The binder covered two neighboring patches of a DUF3489 domain-containing protein from Sphingomonadales: a helical face, and a pair of strands with the loop between them. Every structure and outcome here was computed rather than measured, with effects on binding inferred from how the modelled interfaces were rated.

Target sequence: MTQDTPSKRRPRRMAREPQPEGAVAAPAKEPSHLDQLQDLLSRQGGATIADMVAATGWQQHSVRGAMAGALKKKRGLVITSDKIDGLRRYRASLPS

Starting antibody Fv: VH: EVKLEESGGGLVQPGGSMKLSCAASGFYERIDSVDWVRQSPEKGLEWVAEIDLNSKSGAIHYAESVKGRFTVSRDDSKSSVYLQMNSLRAEDTGIYYCSGDDGEYWGQGTLVTVSA VL: QVVLTQSPGIMSASPGEKVTITCSASSSVSYMYWFQQKPGTSPKLWIYSTSNLASGVPARFRGSGSGTSYSLTISRMEAEDAATYYCQQLSSYPPTFGGGTKLEIK

Predicted structure:
């Protein structure tokens, strides 16, 4: 199988005549959920799991998965945390 | 998916020693902290110790009732956290759980019985 | 240390009844956590940071409160909700648990 994910692909080859994908210039766009998480994690004071759940509407485990996966592995963020007053706060930065 | 599994429990005499293991499978690196929590009919759920795995401080904390007798350690190459228990007392009897990320993950528990 | 007192210690409810379990803290805490435990199993995180349902928890559950007074509410009791519920504070060391509320189905 080729190296793209899911294995097989035909689900939508017939469905639509896409606009040229090469015209997907980076327009001003609404923040994705991952953009929202990165913004929260980058602010002074960071974010709690509850903050990130509230911002995205995701469940707790999805927020943790995004930190361990897409934010760290795809976006290259360094994510650290400390427990303050019994509540863990997460912070992100780009490697220096 | 993260899974935790405790092992190492059993019967031990007062004054004895025992070492418990908490092995993680899955994404160990996403676990920010591990707590040891024990449960008995007399005391219910009782926090025992905590280790911060992914914090700037790397702090380890103990309940006053076990301080000086219990030691928490970690071995990242084995994705494991340990609880060394020395000078065991009858009141240390209970089911010992390892719990990750403030209770988001729990092992199935391992029974420790301290009895003459 | 912060002592958590749960009330009631044991209760029964019929299917469809509203259930409220309370957790009173001896001093102010910032958040409350709730765990469900059924016999022979490990505790499960049920509600985190006072009001957030853990993954997989039915929407009939609600957590609320602040300061020294917190509660877990089930809007409509179901048989599967029979369990022991524990509150926990993490605001100061040592973390402490309540003594539990055993909820039975009538």
């Amino acid at each position: 199988m080729t190296q793209d994910t899911p294995s097989k692909r035909r689900p939508r080859r017939m469905a639509r005549e896409p606009q040229p994908e090469g015209a997907v210039a980076a327009p001003a766009k609404e923040p994705s959920h991952l953009d929202q998480l990165q913004d929260l994690l980058s602010r002074q004071g960071g974010a709690t799991i509850a903050d990130m759940v509230a911002a995205t509407g995701w469940q707790q485990h999805s927020v943790r998965g995004a930190m361990a996966g897409a934010l760290k592995k795809k976006r290259g963020l360094v994510i650290t945390s400390d427990k303050i007053d019994g509540l863990r706060r997460y912070r992100a930065s780009l490697p220096s | 998916e993260v899974k935790l599994e405790e092992s190492g429990g059993g019967l031990v005499q007062p004054g004895g020693s025992m070492k418990l293991s908490c092995a993680a499978s899955g994404f160990y690196e996403r676990i920010d902290s591990v707590d040891w929590v024990r449960q008995s009919p007399e005391k219910g759920l009782e926090w025992v110790a905590e280790i911060d795995l992914n914090s700037k401080s790397g702090a380890i904390h103990y309940a006053e009732s076990v301080k000086g007798r219990f030691t928490v350690s970690r071995d990242d190459s084995k994705s494991s956290v340990y609880l060394q228990m020395n000078s065991l007392r009858a009141e240390d009897t209970g089911i010992y759980y390892c719990s990750g990320d403030d209770g988001e993950y729990w092992g199935q528990g391992t029974l420790v019985t301290v009895s003459a | 240390q912060v002592v958590l007192t749960q009330s009631p210690g044991i209760m029964s409810a019929s299917p469809g009844e509203k259930v409220t379990i309370t957790c009173s803290a001896s001093s102010s805490v910032s958040y409350m956590y709730w765990f469900q435990q059924k016999p022979g199993t490990s505790p499960k995180l049920w509600i985190y940071s006072t009001s957030n349902l853990a993954s997989g928890v039915p929407a009939r559950f609600r957590g609320s409160g602040s300061g020294t007074s917190y509660s877990l509410t089930i809007s409509r009791m179901e048989a599967e909700d029979a369990a022991t519920y524990y509150c926990q504070q993490l605001s100061s060391y040592p973390p402490t648990f309540g003594g539990g509320t055993k909820l039975e189905i009538k």

Numbering is sequential along each chain. Binder residues are marked VH or VL, and unmarked residues belong to the target. Each variant was made from the best design so far, the parent, and compared with it.

## Variant 1

VH K56→M replaced a CDR-H2 lysine resting against D82, and VL A54→W enlarged a CDR-L2 alanine that grazed Q60. The pair was computed to be strongly unfavorable and was dropped. No reliable binding pose emerged, so neither substitution could be singled out.

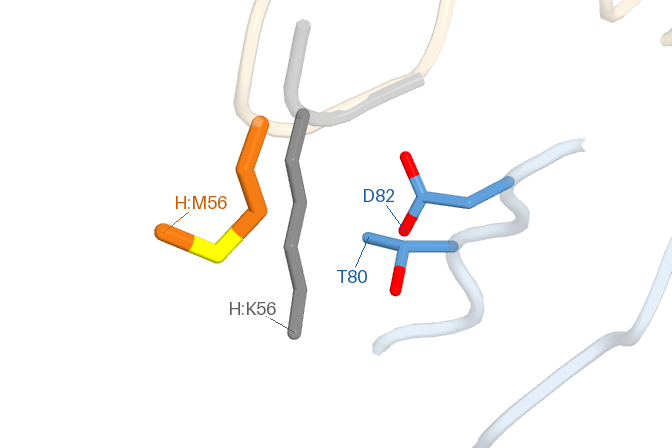
VH K56→M near T80 and D82, with the old side chain gray, the new one orange and target residues blue. These views use one predicted model apiece and draw its polar contacts as dashes; the text goes by what most predictions agree on, which may be fewer bonds.

## Variant 2

VL Y48→W changed a framework tyrosine that lay against I49, A50 and Q60. The computed effect was neutral, and the parent stayed. Tryptophan also reached V53, and VL Y31 gained a hydrogen bond to the G86 backbone. However, VL L90 lost its contacts with G86 and VH E104 its packing against R64, which may have offset those gains.

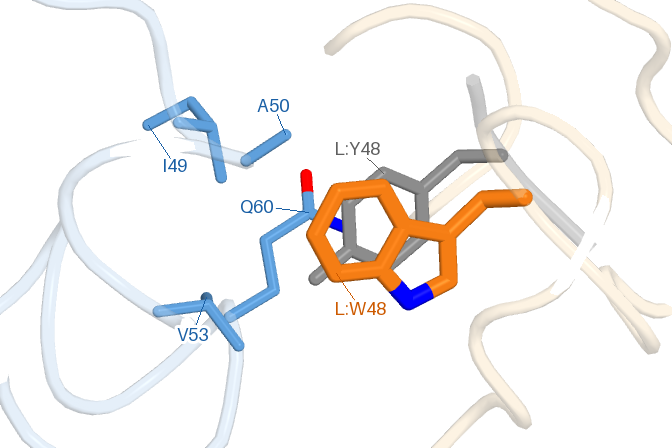
VL Y48→W among I49, A50, V53 and Q60.

## Variant 3

VH D32→E lengthened a CDR-H1 aspartate that formed a salt bridge with R64, touched R88 and hydrogen-bonded to Y90. It came with VH K56→N, beside D82, and VL Y93→D, at the fringe of K83. This set was computed to be unfavorable and was discarded. The pose was uncertain, though a longer acid might have fitted poorly between R64 and Y90.

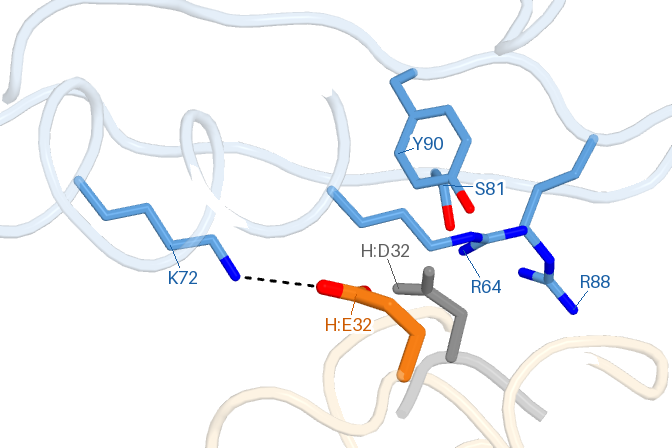
VH D32→E with R64, K72, S81, R88 and Y90.

## Variant 4

VH S57→R in CDR-H2 and VL Y93→F in CDR-L3 altered residues that only brushed D82 and K83, respectively. The variant was computed to be neutral and was not kept. Neither new side chain held a steady target contact, suggesting that both positions were peripheral.

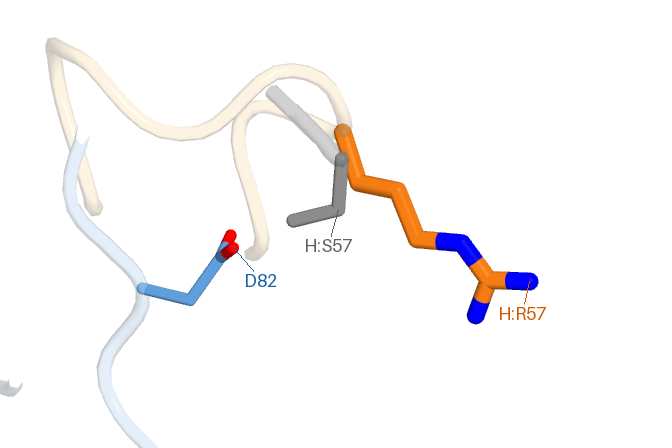
VH S57→R near D82.

## Variant 5

VH S33→K replaced a CDR-H1 serine just within reach of K83 and R88. Alongside it, VL Y31→N removed a ring lying against L87, and VL L90→S shortened a leucine that met G86 through packing and a backbone hydrogen bond. Computed to be strongly unfavorable, the variant was rejected. It had no dependable pose, but a lysine beside two basic target residues plausibly brought repulsion.

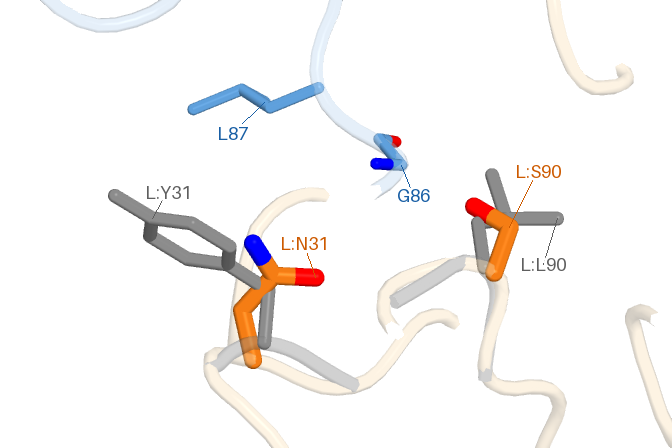
VL L90→S and VL Y31→N near G86 and L87, laid onto the parent's pose.

## Variant 6

VL Y48→N put a small amide in place of the ring covering I49, A50 and Q60, while VL L90→T replaced the leucine at G86. Together they were computed to be strongly unfavorable, and the parent stood. The complex could not be placed reliably, and lost nonpolar packing was one possible cause.

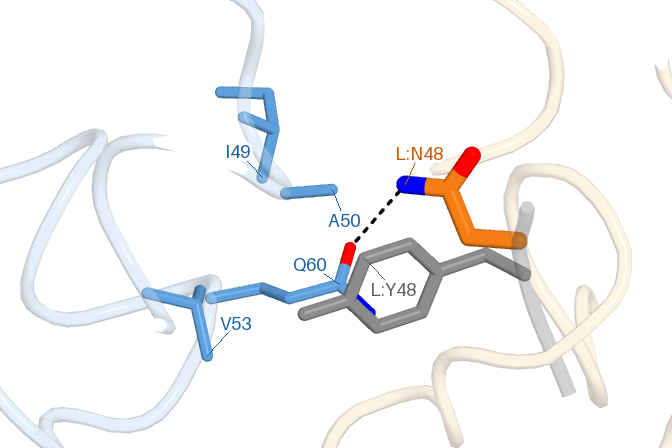
VL Y48→N facing I49, A50, V53 and Q60.

## Variant 7

VH E104→H removed a CDR-H3 glutamate that paired with R64 and hydrogen-bonded to Q60. VL Y31→D swapped the CDR-L1 ring on L87 for an acid. The result was computed to be strongly unfavorable and was set aside. No clear pose formed, and losing either the salt bridge or the L87 packing could have contributed.

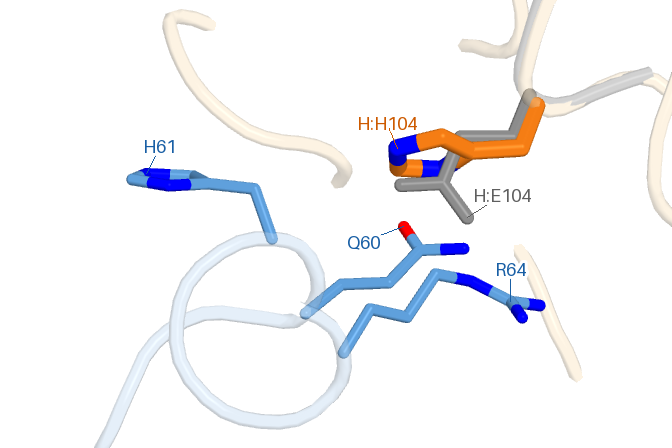
VH E104→H near Q60, H61 and R64, laid onto the parent's pose.

## Variant 8

VL Y48→V alone replaced the tyrosine against I49, A50 and Q60. It was computed to be strongly unfavorable, gave no trustworthy pose and was dropped. Hydrophobic character was apparently not enough here, since a short, branched side chain probably could not span the helical patch as a ring did.

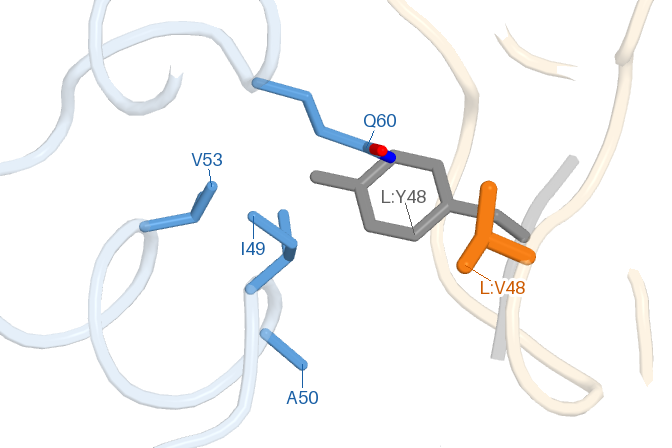
VL Y48→V beside I49, A50, V53 and Q60.

## Variant 9

VL L90→V trimmed the CDR-L3 leucine that touched G86 and shared a backbone hydrogen bond with it. The substitution was computed to be neutral, leaving the parent in place. Valine kept the packing but not the bond, and Q60 traded a hydrogen bond with VH E104 for one with VL S55. VH D52 also came near the like-charged D82. These shifts seemed to have little net cost.

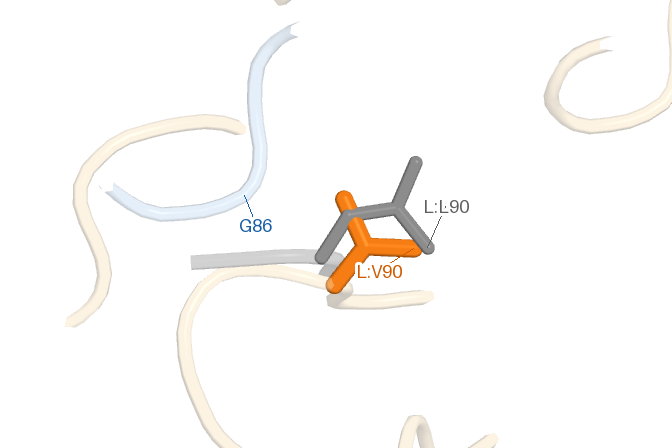
VL L90→V next to G86.

## Variant 10

VL Y48→I replaced the ring on I49, A50 and Q60. It was joined by VH S55→R, at the edge of S81, D82 and R88, and VL N52→F, which changed a residue skimming A50. The three were computed to be strongly unfavorable and were not retained. With no reliable pose the cause stayed open, although isoleucine may have shared valine's shortcoming.

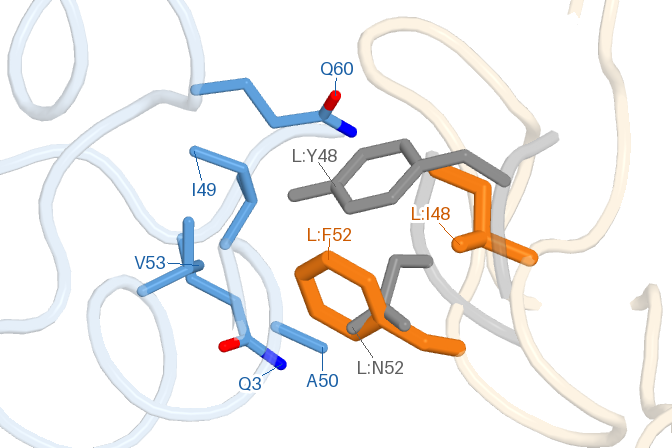
VL Y48→I and VL N52→F with Q3, I49, A50, V53 and Q60.

## Variant 11

VH S33→R was the only substitution, at the serine lightly touching K83 and R88. It was computed to be strongly unfavorable, and the parent remained. The model found no settled pose. A long, positive side chain probably crowded or repelled these two basic residues, as the lysine in variant 5 may have done.

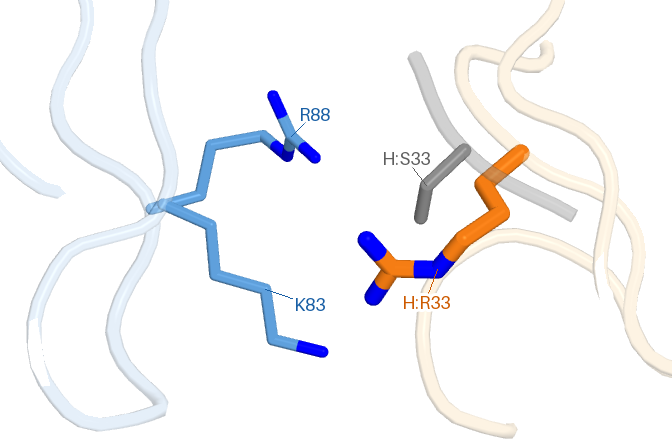
VH S33→R beside K83 and R88.

## Variant 12

VH K56→N replaced the lysine against D82, and VL Y31→R the tyrosine against L87. This pair was computed to be favorable and became the parent. VH N56 made no steady contact, whereas VL R31 kept the L87 packing and added a hydrogen bond to the D85 backbone. VL L90 lost its packing against G86. Arginine can lay its stem on a leucine while its tip reaches a carbonyl, a plausible source of the gain, though neither substitution was tested alone.

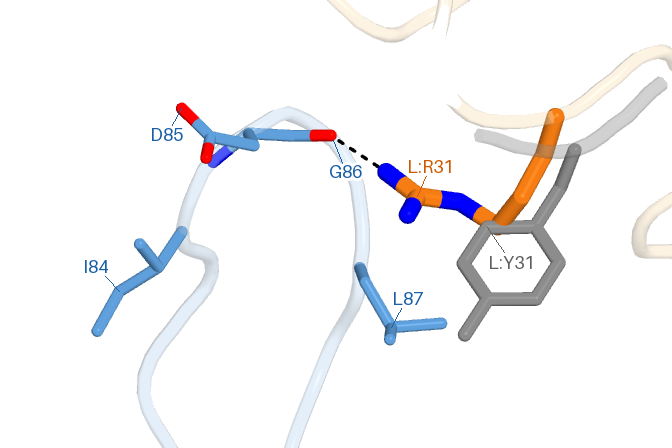
VL Y31→R along I84, D85, G86 and L87.

## Variant 13

VH D32→F exchanged the aspartate that engaged R64, R88 and Y90 for a nonpolar ring. The change was computed to be strongly unfavorable and was discarded. Phenylalanine settled against I79, S81 and Y90 but gave up the R64 salt bridge and the Y90 hydrogen bond. New contacts elsewhere, including a salt bridge from VH E50 to R88, apparently could not compensate.

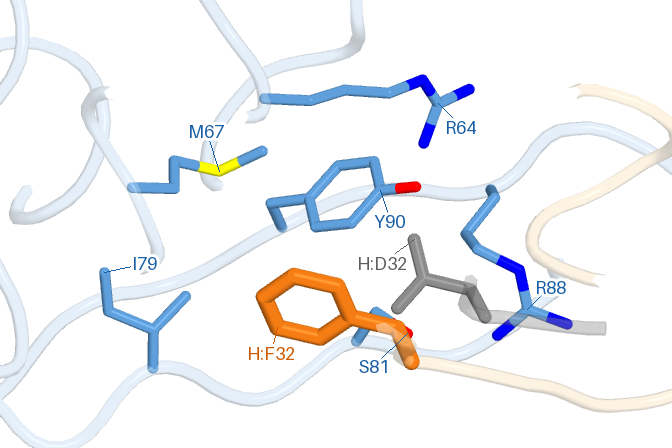
VH D32→F among R64, M67, I79, S81, R88 and Y90.

## Variant 14

VH S33→N and VH S55→T altered serines in marginal contact, the first with K83 and R88 and the second with S81. VL Y48→G removed the ring that in this parent lay on A50 and Q60. The combination was computed to be strongly unfavorable and was dropped. No dependable pose emerged, but variant 8 made the missing ring a likely contributor.

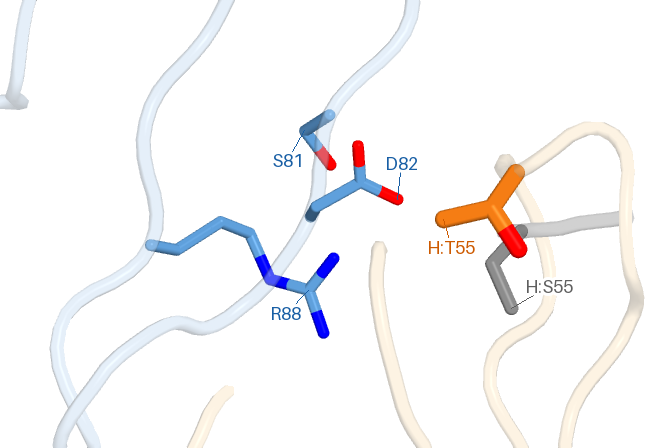
VH S55→T near S81, D82 and R88.

## Variant 15

VL Y48→W replaced the tyrosine on A50 and Q60, now in a parent carrying VH N56 and VL R31. Here it was computed to be favorable and was carried forward. Tryptophan covered I49, A50, V53 and Q60, although hydrogen bonds from VH E104 to Q60 and VL S55 to Q59 were lost. This parent's tyrosine had covered less of the patch than the one replaced in variant 2, perhaps leaving the larger ring more to add.

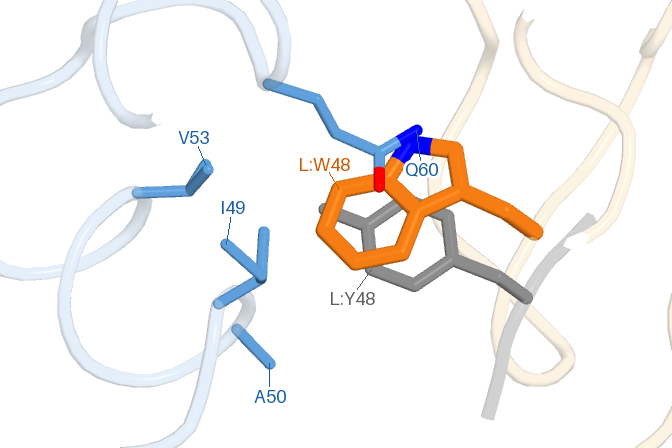
VL Y48→W with I49, A50, V53 and Q60.

## Variant 16

VH S33→D changed the serine bordering K83 and R88, and VH S55→P a serine with no steady contact. VH D101→N neutralized a CDR-H3 aspartate that packed against R64 and formed a salt bridge with it. The trio was computed to be favorable and became the parent.

VH D33 formed salt bridges with both K83 and R88, VH P55 made no lasting contact, and VH N101 kept only the R64 packing. VH E104 lost a hydrogen bond to the H61 backbone. The new charge pairs probably outweighed the losses, consistent with arginine's opposite effect at VH position 33, but no substitution in this set was isolated.

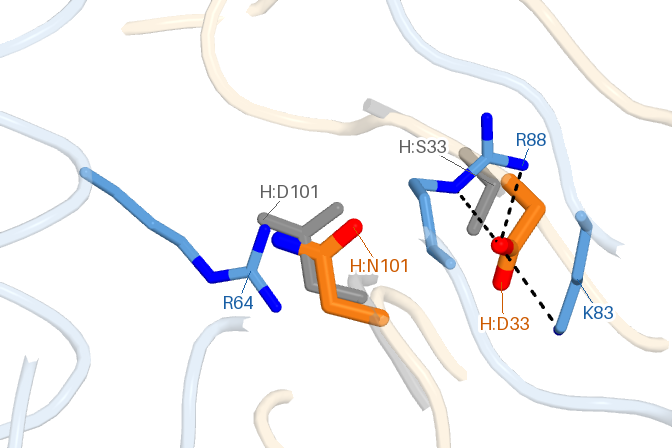
VH S33→D and VH D101→N with R64, K83 and R88.

## Variant 17

VL L90→A cut back the leucine, which again rested against G86 in this parent. The outcome was computed to be neutral, so leucine stayed. Alanine only grazed D85 and G86, while VH E104 regained its hydrogen bond to the H61 backbone. Bulk at VL position 90 appeared to matter little.

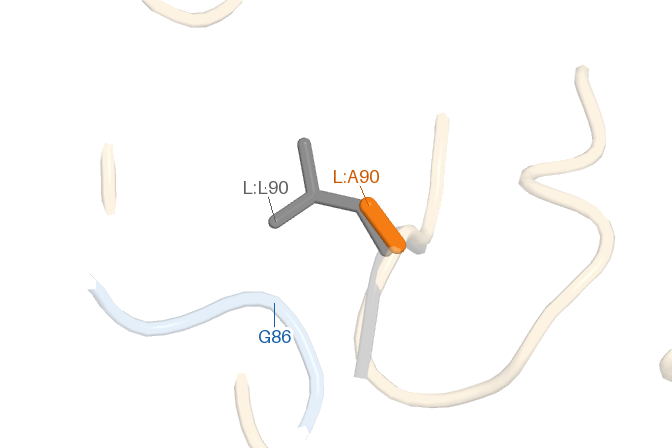
VL L90→A beside G86.

## Final design

Variant 16 was the best overall, and its predicted binding was far more favorable than that of the starting Fv. It carried VH S33→D, VH S55→P, VH K56→N, VH D101→N, VL Y31→R and VL Y48→W. In its confidently modelled interface, VH N54 and VH N56 also hydrogen-bonded to S81.

Final sequence: VH: EVKLEESGGGLVQPGGSMKLSCAASGFYERIDDVDWVRQSPEKGLEWVAEIDLNPNSGAIHYAESVKGRFTVSRDDSKSSVYLQMNSLRAEDTGIYYCSGNDGEYWGQGTLVTVSA VL: QVVLTQSPGIMSASPGEKVTITCSASSSVSRMYWFQQKPGTSPKLWIWSTSNLASGVPARFRGSGSGTSYSLTISRMEAEDAATYYCQQLSSYPPTFGGGTKLEIK

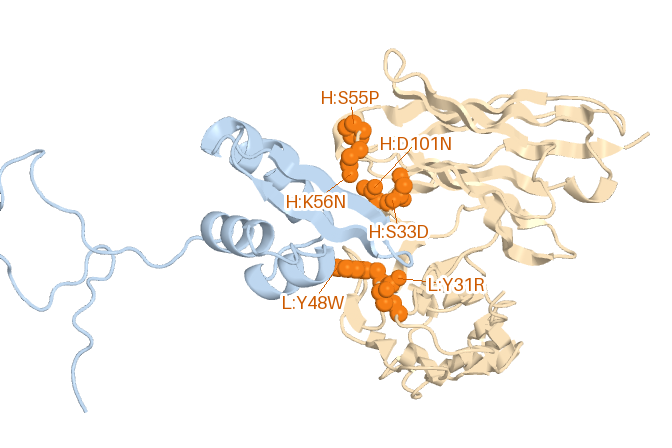
The whole final complex, with the target pale blue, the binder pale orange and side chains that differ from the start as orange spheres.

## What the target wants

The predictions favored VH acids facing the target's basic residues: VH D32 and VH E104 at R64, VH E50 and VH D102 at K83, VH D52 at R88, and VH D33 bridging K83 and R88. Not every acid was needed, since a neutral amide at VH position 101 was compatible with the best design.

On the helical patch of I49, A50, V53 and Q60, they favored a large aromatic at VL position 48, where tryptophan matched or exceeded tyrosine depending on the parent. At the target's loop, the preferred design had VL R31 lying against L87 and bonding to the D85 backbone. VL position 90 tolerated smaller nonpolar side chains.

The predictions argued against a positive charge at VH position 33, a nonpolar ring in place of VH D32, and small or branched aliphatic residues at VL position 48. Short polar residues at VL position 31 and replacement of VH E104 also looked risky, though both were seen only alongside other substitutions.